A helical minibinder against a CS domain from Plakobranchidae

A phenylalanine in a loop of the target lies against several binder side chains at once. The target is a CS domain-containing protein from Plakobranchidae, possibly just one domain of it, and the binder is a helical protein of 65 residues. All structures and binding effects described here are computed, and none has been tested by experiment.

Target sequence: MTDKSGYKVLKRYLEASVPKSSLNQKVVTIELCCDKLEPSENRFLPKNGTCDVKFFPDCQSLQVDLVLKDREEMTKTKYTYKVRQLPGRIVPQNCTWTVLEGKILIKLCKEEENEDWTLAVSERGVDQVGSDESS

Starting binder: NPSWKKYSRETWAFLLQRLINFARYKGDEEGLEFAQEMFHKVAESEFNLSEEEKEEIVRRLRRFQ

Structure prediction before any mutation:
């Protein structure tokens, strides 16, 4: 699939990594790894693309949309990461994100500070809604 | 001399990220559109928020306390 500028459009998903030590803290960290990601000077934008992070009003879900351009390959890769239901509620206005070399760092502020997400994440992952449990 | 007149581009971007998240949470569509527009202006290579825009951003941030 090619866009109007002649770029071939690819679609991929981001893989999350959650430091286990953050799961019982008031702020939970999610790292979304992407080898091609380069930060801009202000650390809120990729140097080579765009990044959009949404924390939704249900206080239990989020979505990340990352678009990276590669001029040599003439490709746009659209990455997505979605959590439909976190282990607990968050306070969206206190959640943040930054762009670092090779990753997006997301900080989730728990609504219930003392809630421990360790068991829920170990059993089901970050997203409590199974992605392939449909029948 | 208000302290916000000395804020860096990065500080404005961070504050606008908070404002976006708060507007989305409240269902404030006008506020969300405003904050997203300001965030894009800060993200552009020539960073060009006017003094009036900076004042409005600060005013809106104070309201969500």
């Amino acid at each position: 699939m090619t866009d109007k500028s002649g770029y071939k459009v690819l679609k991929r998903y981001l893989e999350a990594s959650v430091p286990k030590s953050s799961l019982n803290q008031k702020v939970v960290t999610i790292e979304l790894c992407c080898d091609k990601l380069e930060p801009s000077e202000n650390r809120f934008l990729p140097k080579n693309g765009t990044c959009d992070v949404k924390f939704f009003p249900d206080c239990q879900s989020l979505q990340v949309d990352l678009v990276l351009k590669d001029r040599e390959e003439m490709t746009k890769t659209k990455y997505t990461y979605k959590v439909r239901q976190l282990p607990g509620r968050i306070v969206p206005q206190n959640c943040t994100w930054t762009v670092l070399e090779g990753k997006i760092l997301i900080k989730l502020c728990k609504e219930e500070e003392n809630e421990d997400w360790t068991l829920a994440v170990s059993e089901r992952g970050v997203d409590q809604v199974g992605s392939d449990e449909s029948s | 001399n208000p302290s916000w007149k000395k804020y860096s581009r990065e500080t404005w971007a961070f504050l606008l990220q908070r404002l976006i998240n708060f507007a989305r949470y409240k269902g404030d569509e006008e506020g969300l559109e405003f904050a997203q527009e300001m965030f894009h202006k800060v993200a552009e290579s020539e960073f060009n928020l006017s003094e009036e825009e900076k004042e409005e951003i600060v005013r809106r941030l104070r309201r969500f306390q």

That phenylalanine is Phe44. The site runs from its loop, across strands bearing the target's Lys54, Phe55, Thr96 and Trp97, to Pro57, Cys59 and a helical stretch with Pro92 and Gln93. The binder's second helix covers most of this surface, assisted by the third. Each mutant is compared with the parent, the best design at that point.

The first mutant has valine in place of Arg9, arginine in place of Ala13 and alanine in place of Phe14. Arg9 grazes the target's Asn42, while Ala13 and Phe14 rest against its Phe44, and Phe14 also meets Thr96. The set is predicted to impair binding severely, and no reliable bound structure emerges. Crowding at position 13 and lost nonpolar surface at 14 are both plausible causes.

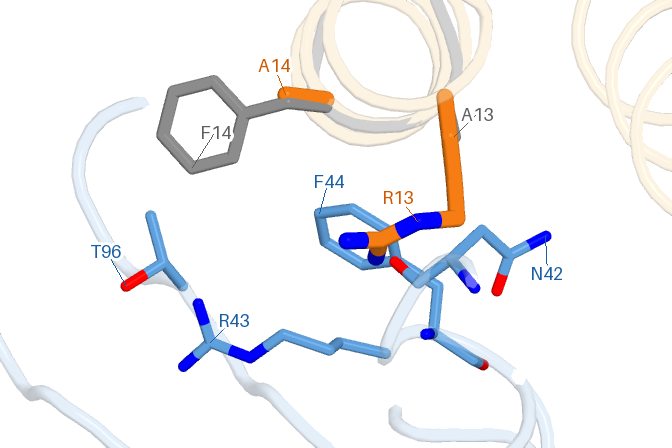
Alanine in place of Phe14 and arginine in place of Ala13, overlaid on the parent's pose near the target's Phe44 and Thr96, with old side chains gray, new ones orange and target residues blue. Dashes in these pictures mark polar contacts in a single prediction; the text follows the consensus of the predictions, so the two can differ.

The next has histidine in place of both Phe14 and Phe22, and methionine in place of Phe39. Phe14 and Phe39 touch the target's Phe44, and Phe22 touches its Gln93. This mutant is far inferior by the score, with an uncertain binding position. Exchanging three phenyl rings for more polar or flexible groups may remove too much hydrophobic packing.

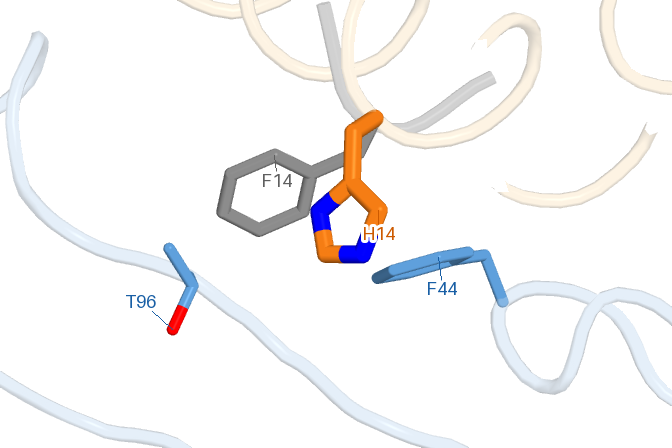
Histidine in place of Phe14, beside the target's Phe44 and Thr96.

Another combines tryptophan in place of Glu10, phenylalanine in place of Tyr25 and asparagine in place of Ala43. The original residues respectively form a salt bridge with the target's Arg43, cover its Pro57 and Cys59, and touch its Leu45. Together the changes are predicted to be harmless, and the parent stays. Trp10 lies against the target's Asn42 and Arg43, Phe25 shifts to Cys59 and Pro92, and Asn43 adds a hydrogen bond to Asn42. These contacts may offset the lost salt bridge.

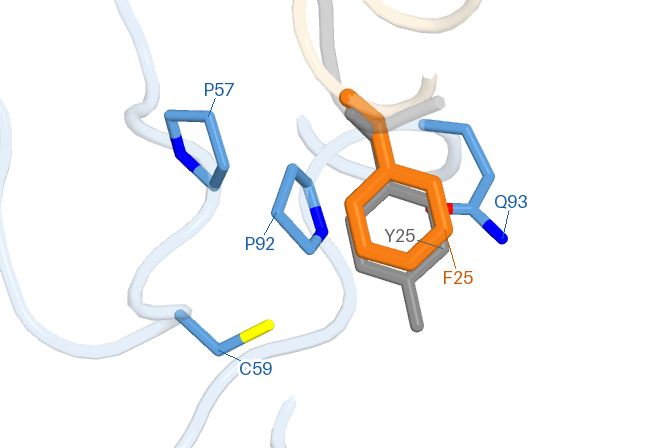
Phenylalanine in place of Tyr25, with the target's Pro57, Cys59 and Pro92.

Lysine in place of Ala13 comes with tyrosine in place of Arg18 and lysine in place of Arg24. Ala13 adjoins the target's Phe44, Arg18 brushes its Gln93 and Asn94, and Arg24 lies along its Lys54. The result is expected to be a much weaker binder, and it cannot be placed with confidence. A long, charged side chain at 13 may again be at fault, though the other changes cannot be cleared.

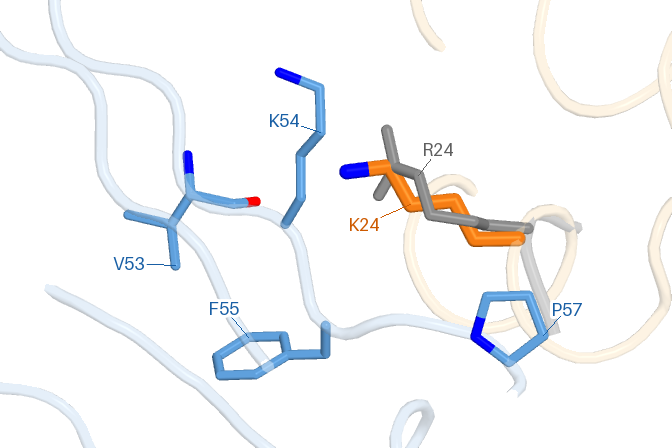
Lysine in place of Arg24, overlaid on the parent's pose near the target's Lys54 and Phe55.

Isoleucine in place of Phe14 is tested alone, removing a ring that meets the target's Phe44 and Thr96. Predicted binding is essentially unchanged, and the parent is kept. Ile14 makes only a glancing contact with Thr96, so this parent apparently does not depend on the ring.

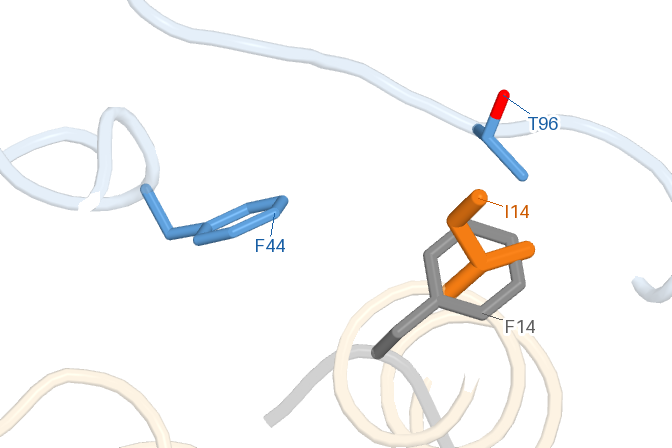
Isoleucine in place of Phe14, near the target's Phe44 and Thr96.

The following mutant carries leucine in place of Ala13, methionine in place of Gln17 and isoleucine in place of Phe22. Ala13 and Gln17 touch the target's Phe44, and Phe22 its Gln93; Gln17 also lies against Trp97 and hydrogen-bonds to its backbone. The combination is predicted to be harmful and gives no dependable complex. Methionine cannot reproduce the amide's hydrogen bond, and leucine may be too bulky at 13.

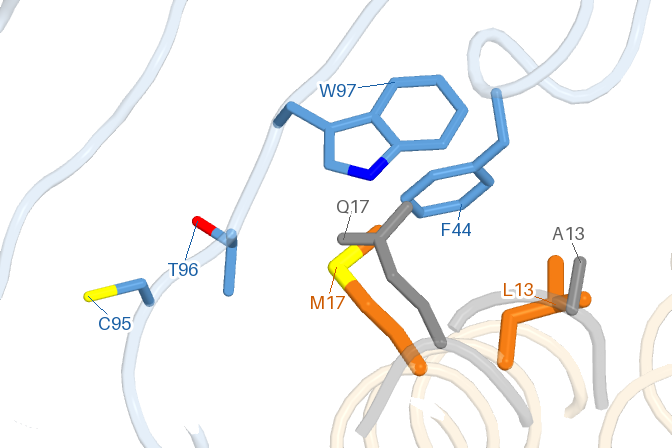
Methionine in place of Gln17 and leucine in place of Ala13, near the target's Phe44 and Trp97.

Aspartate in place of Arg24 is joined by phenylalanine in place of Tyr25 and tyrosine in place of Phe39. The old side chains meet the target at Lys54, at Pro57 and Cys59, and at Phe44, respectively. By the score this mutant is greatly inferior, and its placement is unresolved. Since Phe25 is tolerated in an earlier combination, suspicion falls more on the other changes.

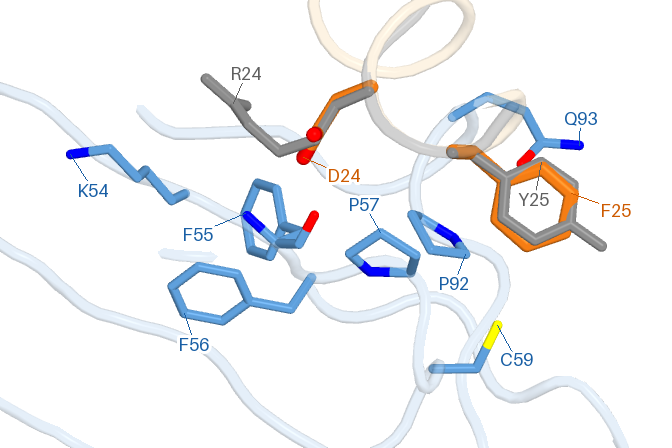
Aspartate in place of Arg24 and phenylalanine in place of Tyr25, overlaid on the parent's pose near the target's Lys54, Pro57 and Cys59.

Isoleucine in place of Phe14 returns, with tyrosine in place of Arg24 and alanine in place of Glu30. Phe14 touches the target's Phe44 and Thr96, Arg24 its Lys54, and Glu30 has no regular partner there. A weaker binder is expected, and the model settles on no clear arrangement. Ile14 is neutral alone, which suggests position 24, although Glu30 could matter to the binder's fold.

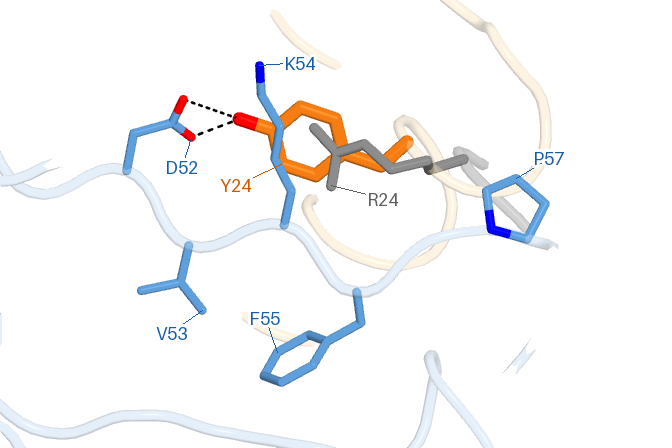
Tyrosine in place of Arg24, near the target's Lys54 and Phe55.

Glutamate in place of Arg24 is then the only change, putting an acid where arginine lies along the target's Lys54. It is predicted to impair binding sharply, leaving no trustworthy bound structure. Opposite charges might seem a natural pair, but every mutant with glutamate, aspartate, tyrosine or even lysine here loses ground. Arginine's reach and flat guanidinium group may matter more than simple charge, though only glutamate is tested alone.

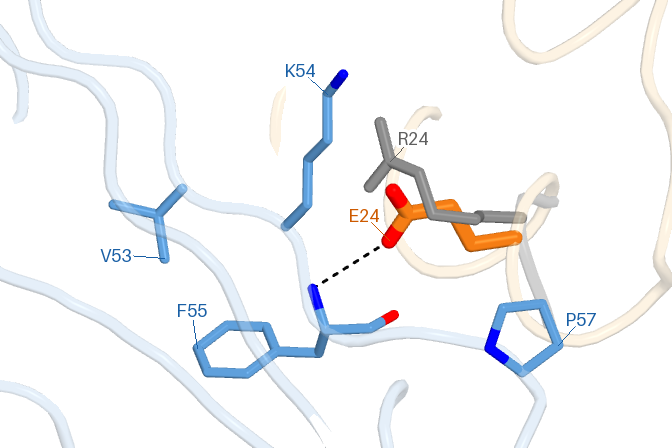
Glutamate in place of Arg24, near the target's Lys54 and Phe55.

Next come tyrosine in place of Arg9, aspartate in place of Glu10 and arginine in place of Phe14. In the parent, these positions skim the target's Asn42, pair with its Arg43, and cover its Phe44 and Thr96. The mutant is about level by the score and is not adopted. Tyr9 rests on Asn42, Asp10 keeps the salt bridge, and Arg14 still meets Phe44. This end of the helix seems to accept varied chemistry.

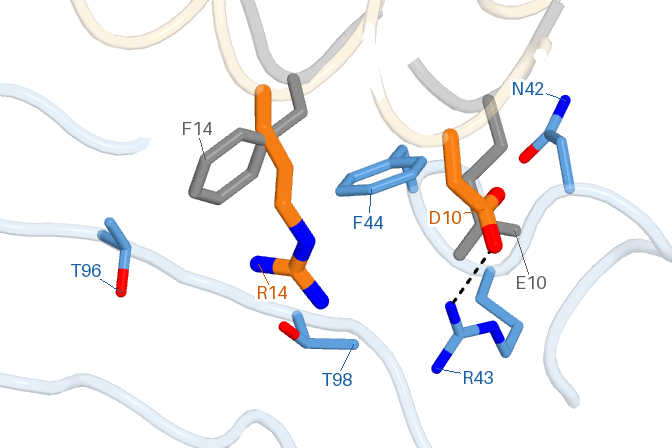
Arginine in place of Phe14 and aspartate in place of Glu10, near the target's Arg43 and Phe44.

A further mutant has leucine in place of Trp12, glycine in place of Arg18 and tyrosine in place of Phe22. Trp12 makes no lasting contact with the target, Arg18 brushes its Gln93 and Asn94, and Phe22 rests on Gln93. This is expected to be a much stronger binder and becomes the parent. Leu12 stays clear of the target, Gly18 grazes Gln93, Tyr22 keeps the ring contact, and the binder's Glu10 now also touches the target's Phe44. Losing the arginine may let the helix sit closer, and a hydroxyl may suit the polar Gln93, but these modest contact differences do not explain so large a gain.

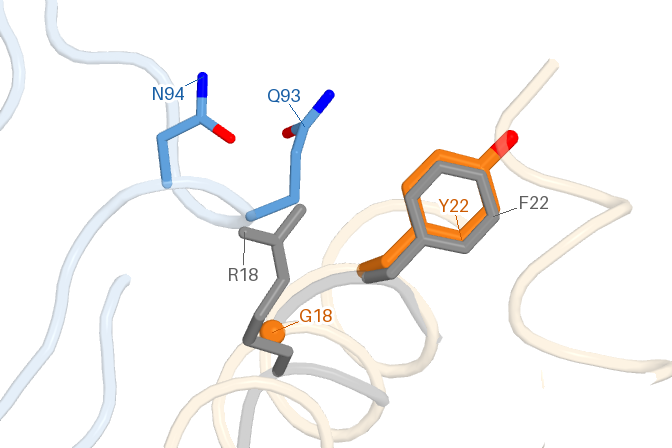
Glycine in place of Arg18 and tyrosine in place of Phe22, beside the target's Gln93 and Asn94.

On this parent, isoleucine in place of Phe64 alters a fourth-helix residue that lies against the target's Gln93. The change is predicted to be helpful and is carried forward. Ile64 makes only light contact with Gln93 in this model, so added packing does not account for the gain; a smaller side chain may simply fit better.

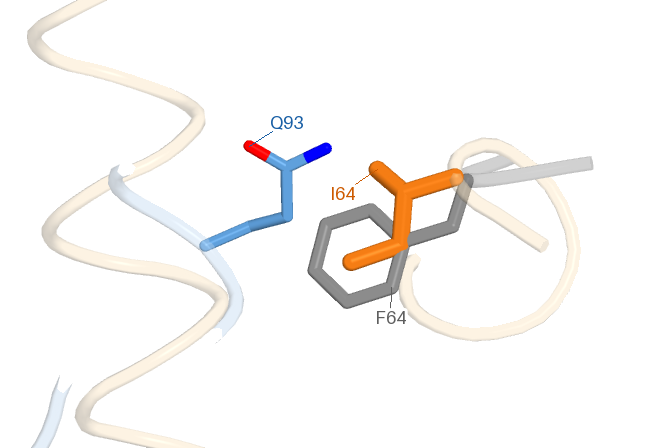
Isoleucine in place of Phe64, beside the target's Gln93.

Glutamate in place of Pro2 accompanies isoleucine in place of Phe14 and alanine in place of Leu16. Pro2 and Leu16 have no stable target contacts, whereas Phe14 now spans the target's Phe44, Thr96 and Thr98. The trio is predicted to be very harmful. Ile14 retains only Phe44, and a new contact between the binder's Glu44 and the target's Leu45 does not compensate. Because Ile14 is tolerated in the starting design, either the ring now matters more or the other changes disturb the fold, perhaps by removing Leu16's bulk.

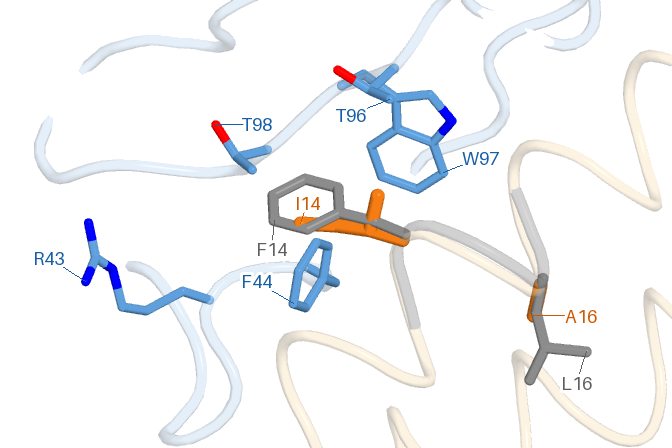
Isoleucine in place of Phe14 and alanine in place of Leu16, with the target's Phe44, Thr96 and Thr98.

Leucine in place of Phe14 is combined with serine in place of Asn21 and alanine in place of Phe39. Phe14 covers the target's Phe44, Thr96 and Thr98, and Phe39 its Phe44 and Trp97. Asn21 touches the target's Phe55 and Pro92 and hydrogen-bonds to the backbone of Pro92 and Cys95. Binding is predicted to suffer greatly, and no convincing complex forms. Serine is probably too short to make asparagine's bonds, while the other changes strip away aromatic surface.

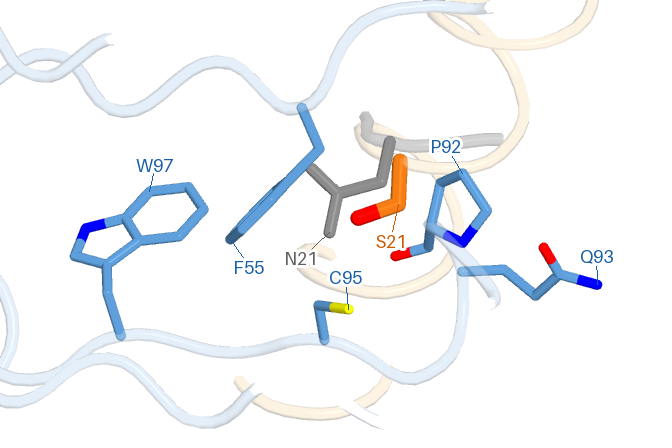
Serine in place of Asn21, overlaid on the parent's pose near the target's Phe55, Pro92 and Cys95.

Another mutant has glutamine in place of Glu10, methionine in place of Ala13 and tyrosine in place of Phe39. All three original residues touch the target's Phe44; Glu10 also pairs with its Arg43, and Phe39 meets its Trp97. The score rates this mutant far inferior, and its position on the target is uncertain. The salt bridge is no longer possible, but an earlier mutant tolerates that loss. Every enlargement of Ala13 accompanies a setback, which suggests little room beside Phe44.

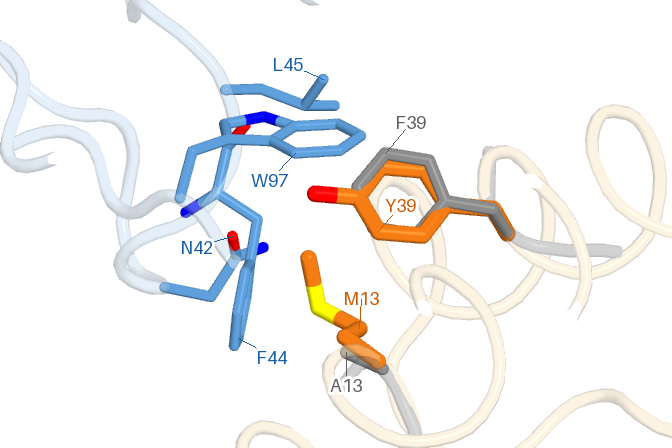
Tyrosine in place of Phe39 and methionine in place of Ala13, overlaid on the parent's pose near the target's Phe44 and Trp97.

Tyrosine in place of Phe39 appears again, with glutamine in place of Arg9 and glycine in place of Ser45. Phe39 meets the target's Phe44 and Trp97, while Arg9 and Ser45 skim its Asn42 and Glu41, respectively. The set is predicted to improve binding and becomes the parent. Gln9 settles against Asn42, Gly45 grazes that same residue, and Tyr39 keeps Trp97 while leaving Phe44. A neutral amide may suit a loop that already carries the target's Arg43, though no single change can be credited. Tyr39 is evidently acceptable here, so its earlier companions look the likelier culprits.

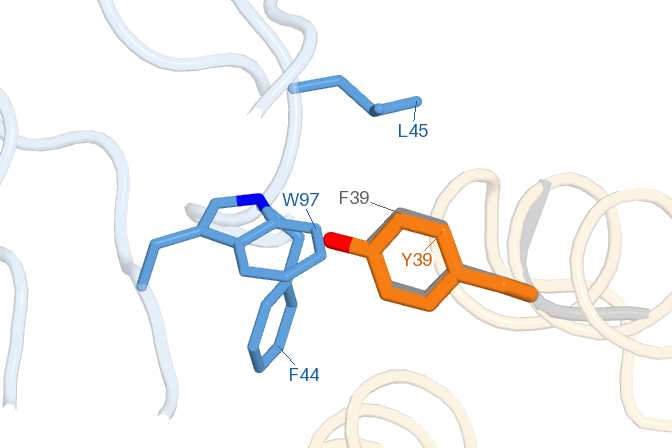
Tyrosine in place of Phe39, near the target's Phe44, Leu45 and Trp97.

Phenylalanine in place of Tyr22 is then tried with proline in place of Ala43 and isoleucine in place of Glu44. Tyr22 rests on the target's Gln93. Ala43 touches the target's Leu45 and makes a backbone hydrogen bond to Asn42, and Glu44 brushes both. A far weaker binder is expected, so the parent stands. Phe22 and Pro43 keep the old contacts, Pro43 also packs against Asn42, and Ile44 only grazes it. Elsewhere, the binder's His40 gains the target's Leu45 and Tyr25 loses Pro92. Proline may strain the third helix, or the missing hydroxyl may matter, but the contacts leave the size of the loss unexplained.

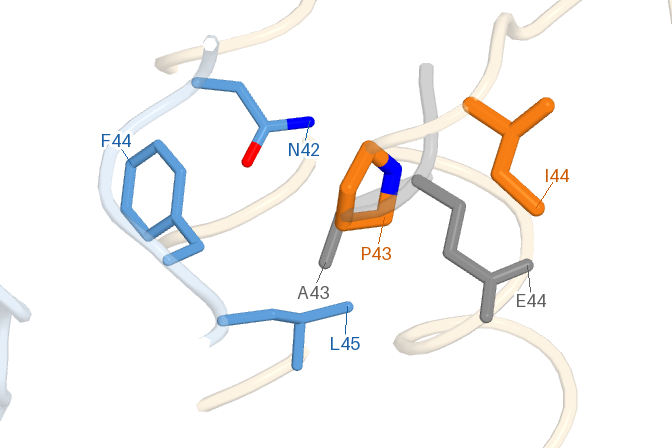
Proline in place of Ala43 and isoleucine in place of Glu44, beside the target's Asn42, Phe44 and Leu45.

The best design overall is therefore the last parent, which carries Gln9, Leu12, Gly18, Tyr22, Tyr39, Gly45 and Ile64. It is far superior to the start by the score, and its interface is modelled with confidence, with Ile64 here resting against the target's Gln93.

Final binder: NPSWKKYSQETLAFLLQGLINYARYKGDEEGLEFAQEMYHKVAEGEFNLSEEEKEEIVRRLRRIQ

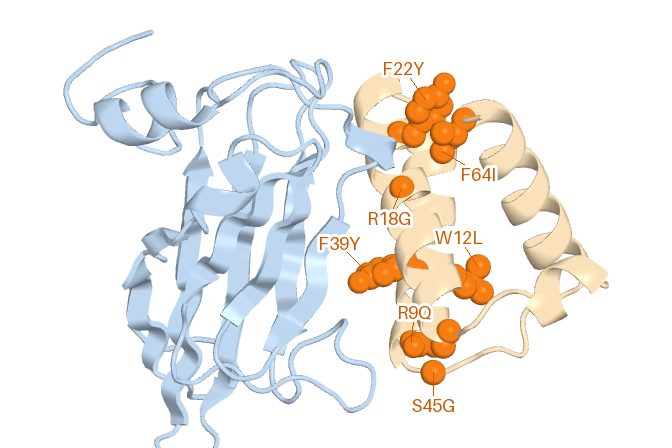
The whole final complex, with the target pale blue, the binder pale orange and side chains that differ from the start shown as orange spheres.

For this target, the predictions favor a helix whose amide side chains reach the target's backbone: Gln17 to Trp97, and Asn21 to Pro92 and Cys95. They favor arginine at binder position 24 against the target's Lys54, and a ring at 25 over its Pro57, Cys59 and Pro92. Around the target's Phe44, the preferred arrangement is a small residue at 13 and phenylalanine at 14, although 14 can tolerate alternatives. An acid at 10 pairs with the target's Arg43 but appears replaceable. Near the target's Gln93, the best combination is Gly18, Tyr22 and Ile64, while Tyr39 covers its Trp97 and Gln9 meets its Asn42.

The predictions argue against bulk at binder position 13, replacing Arg24, removing the amides at 17 and 21, and proline at 43. Among these preferences, only isoleucine over phenylalanine at 64 and arginine over glutamate at 24 rest on single changes; the rest are inferred from combinations and modelled contacts.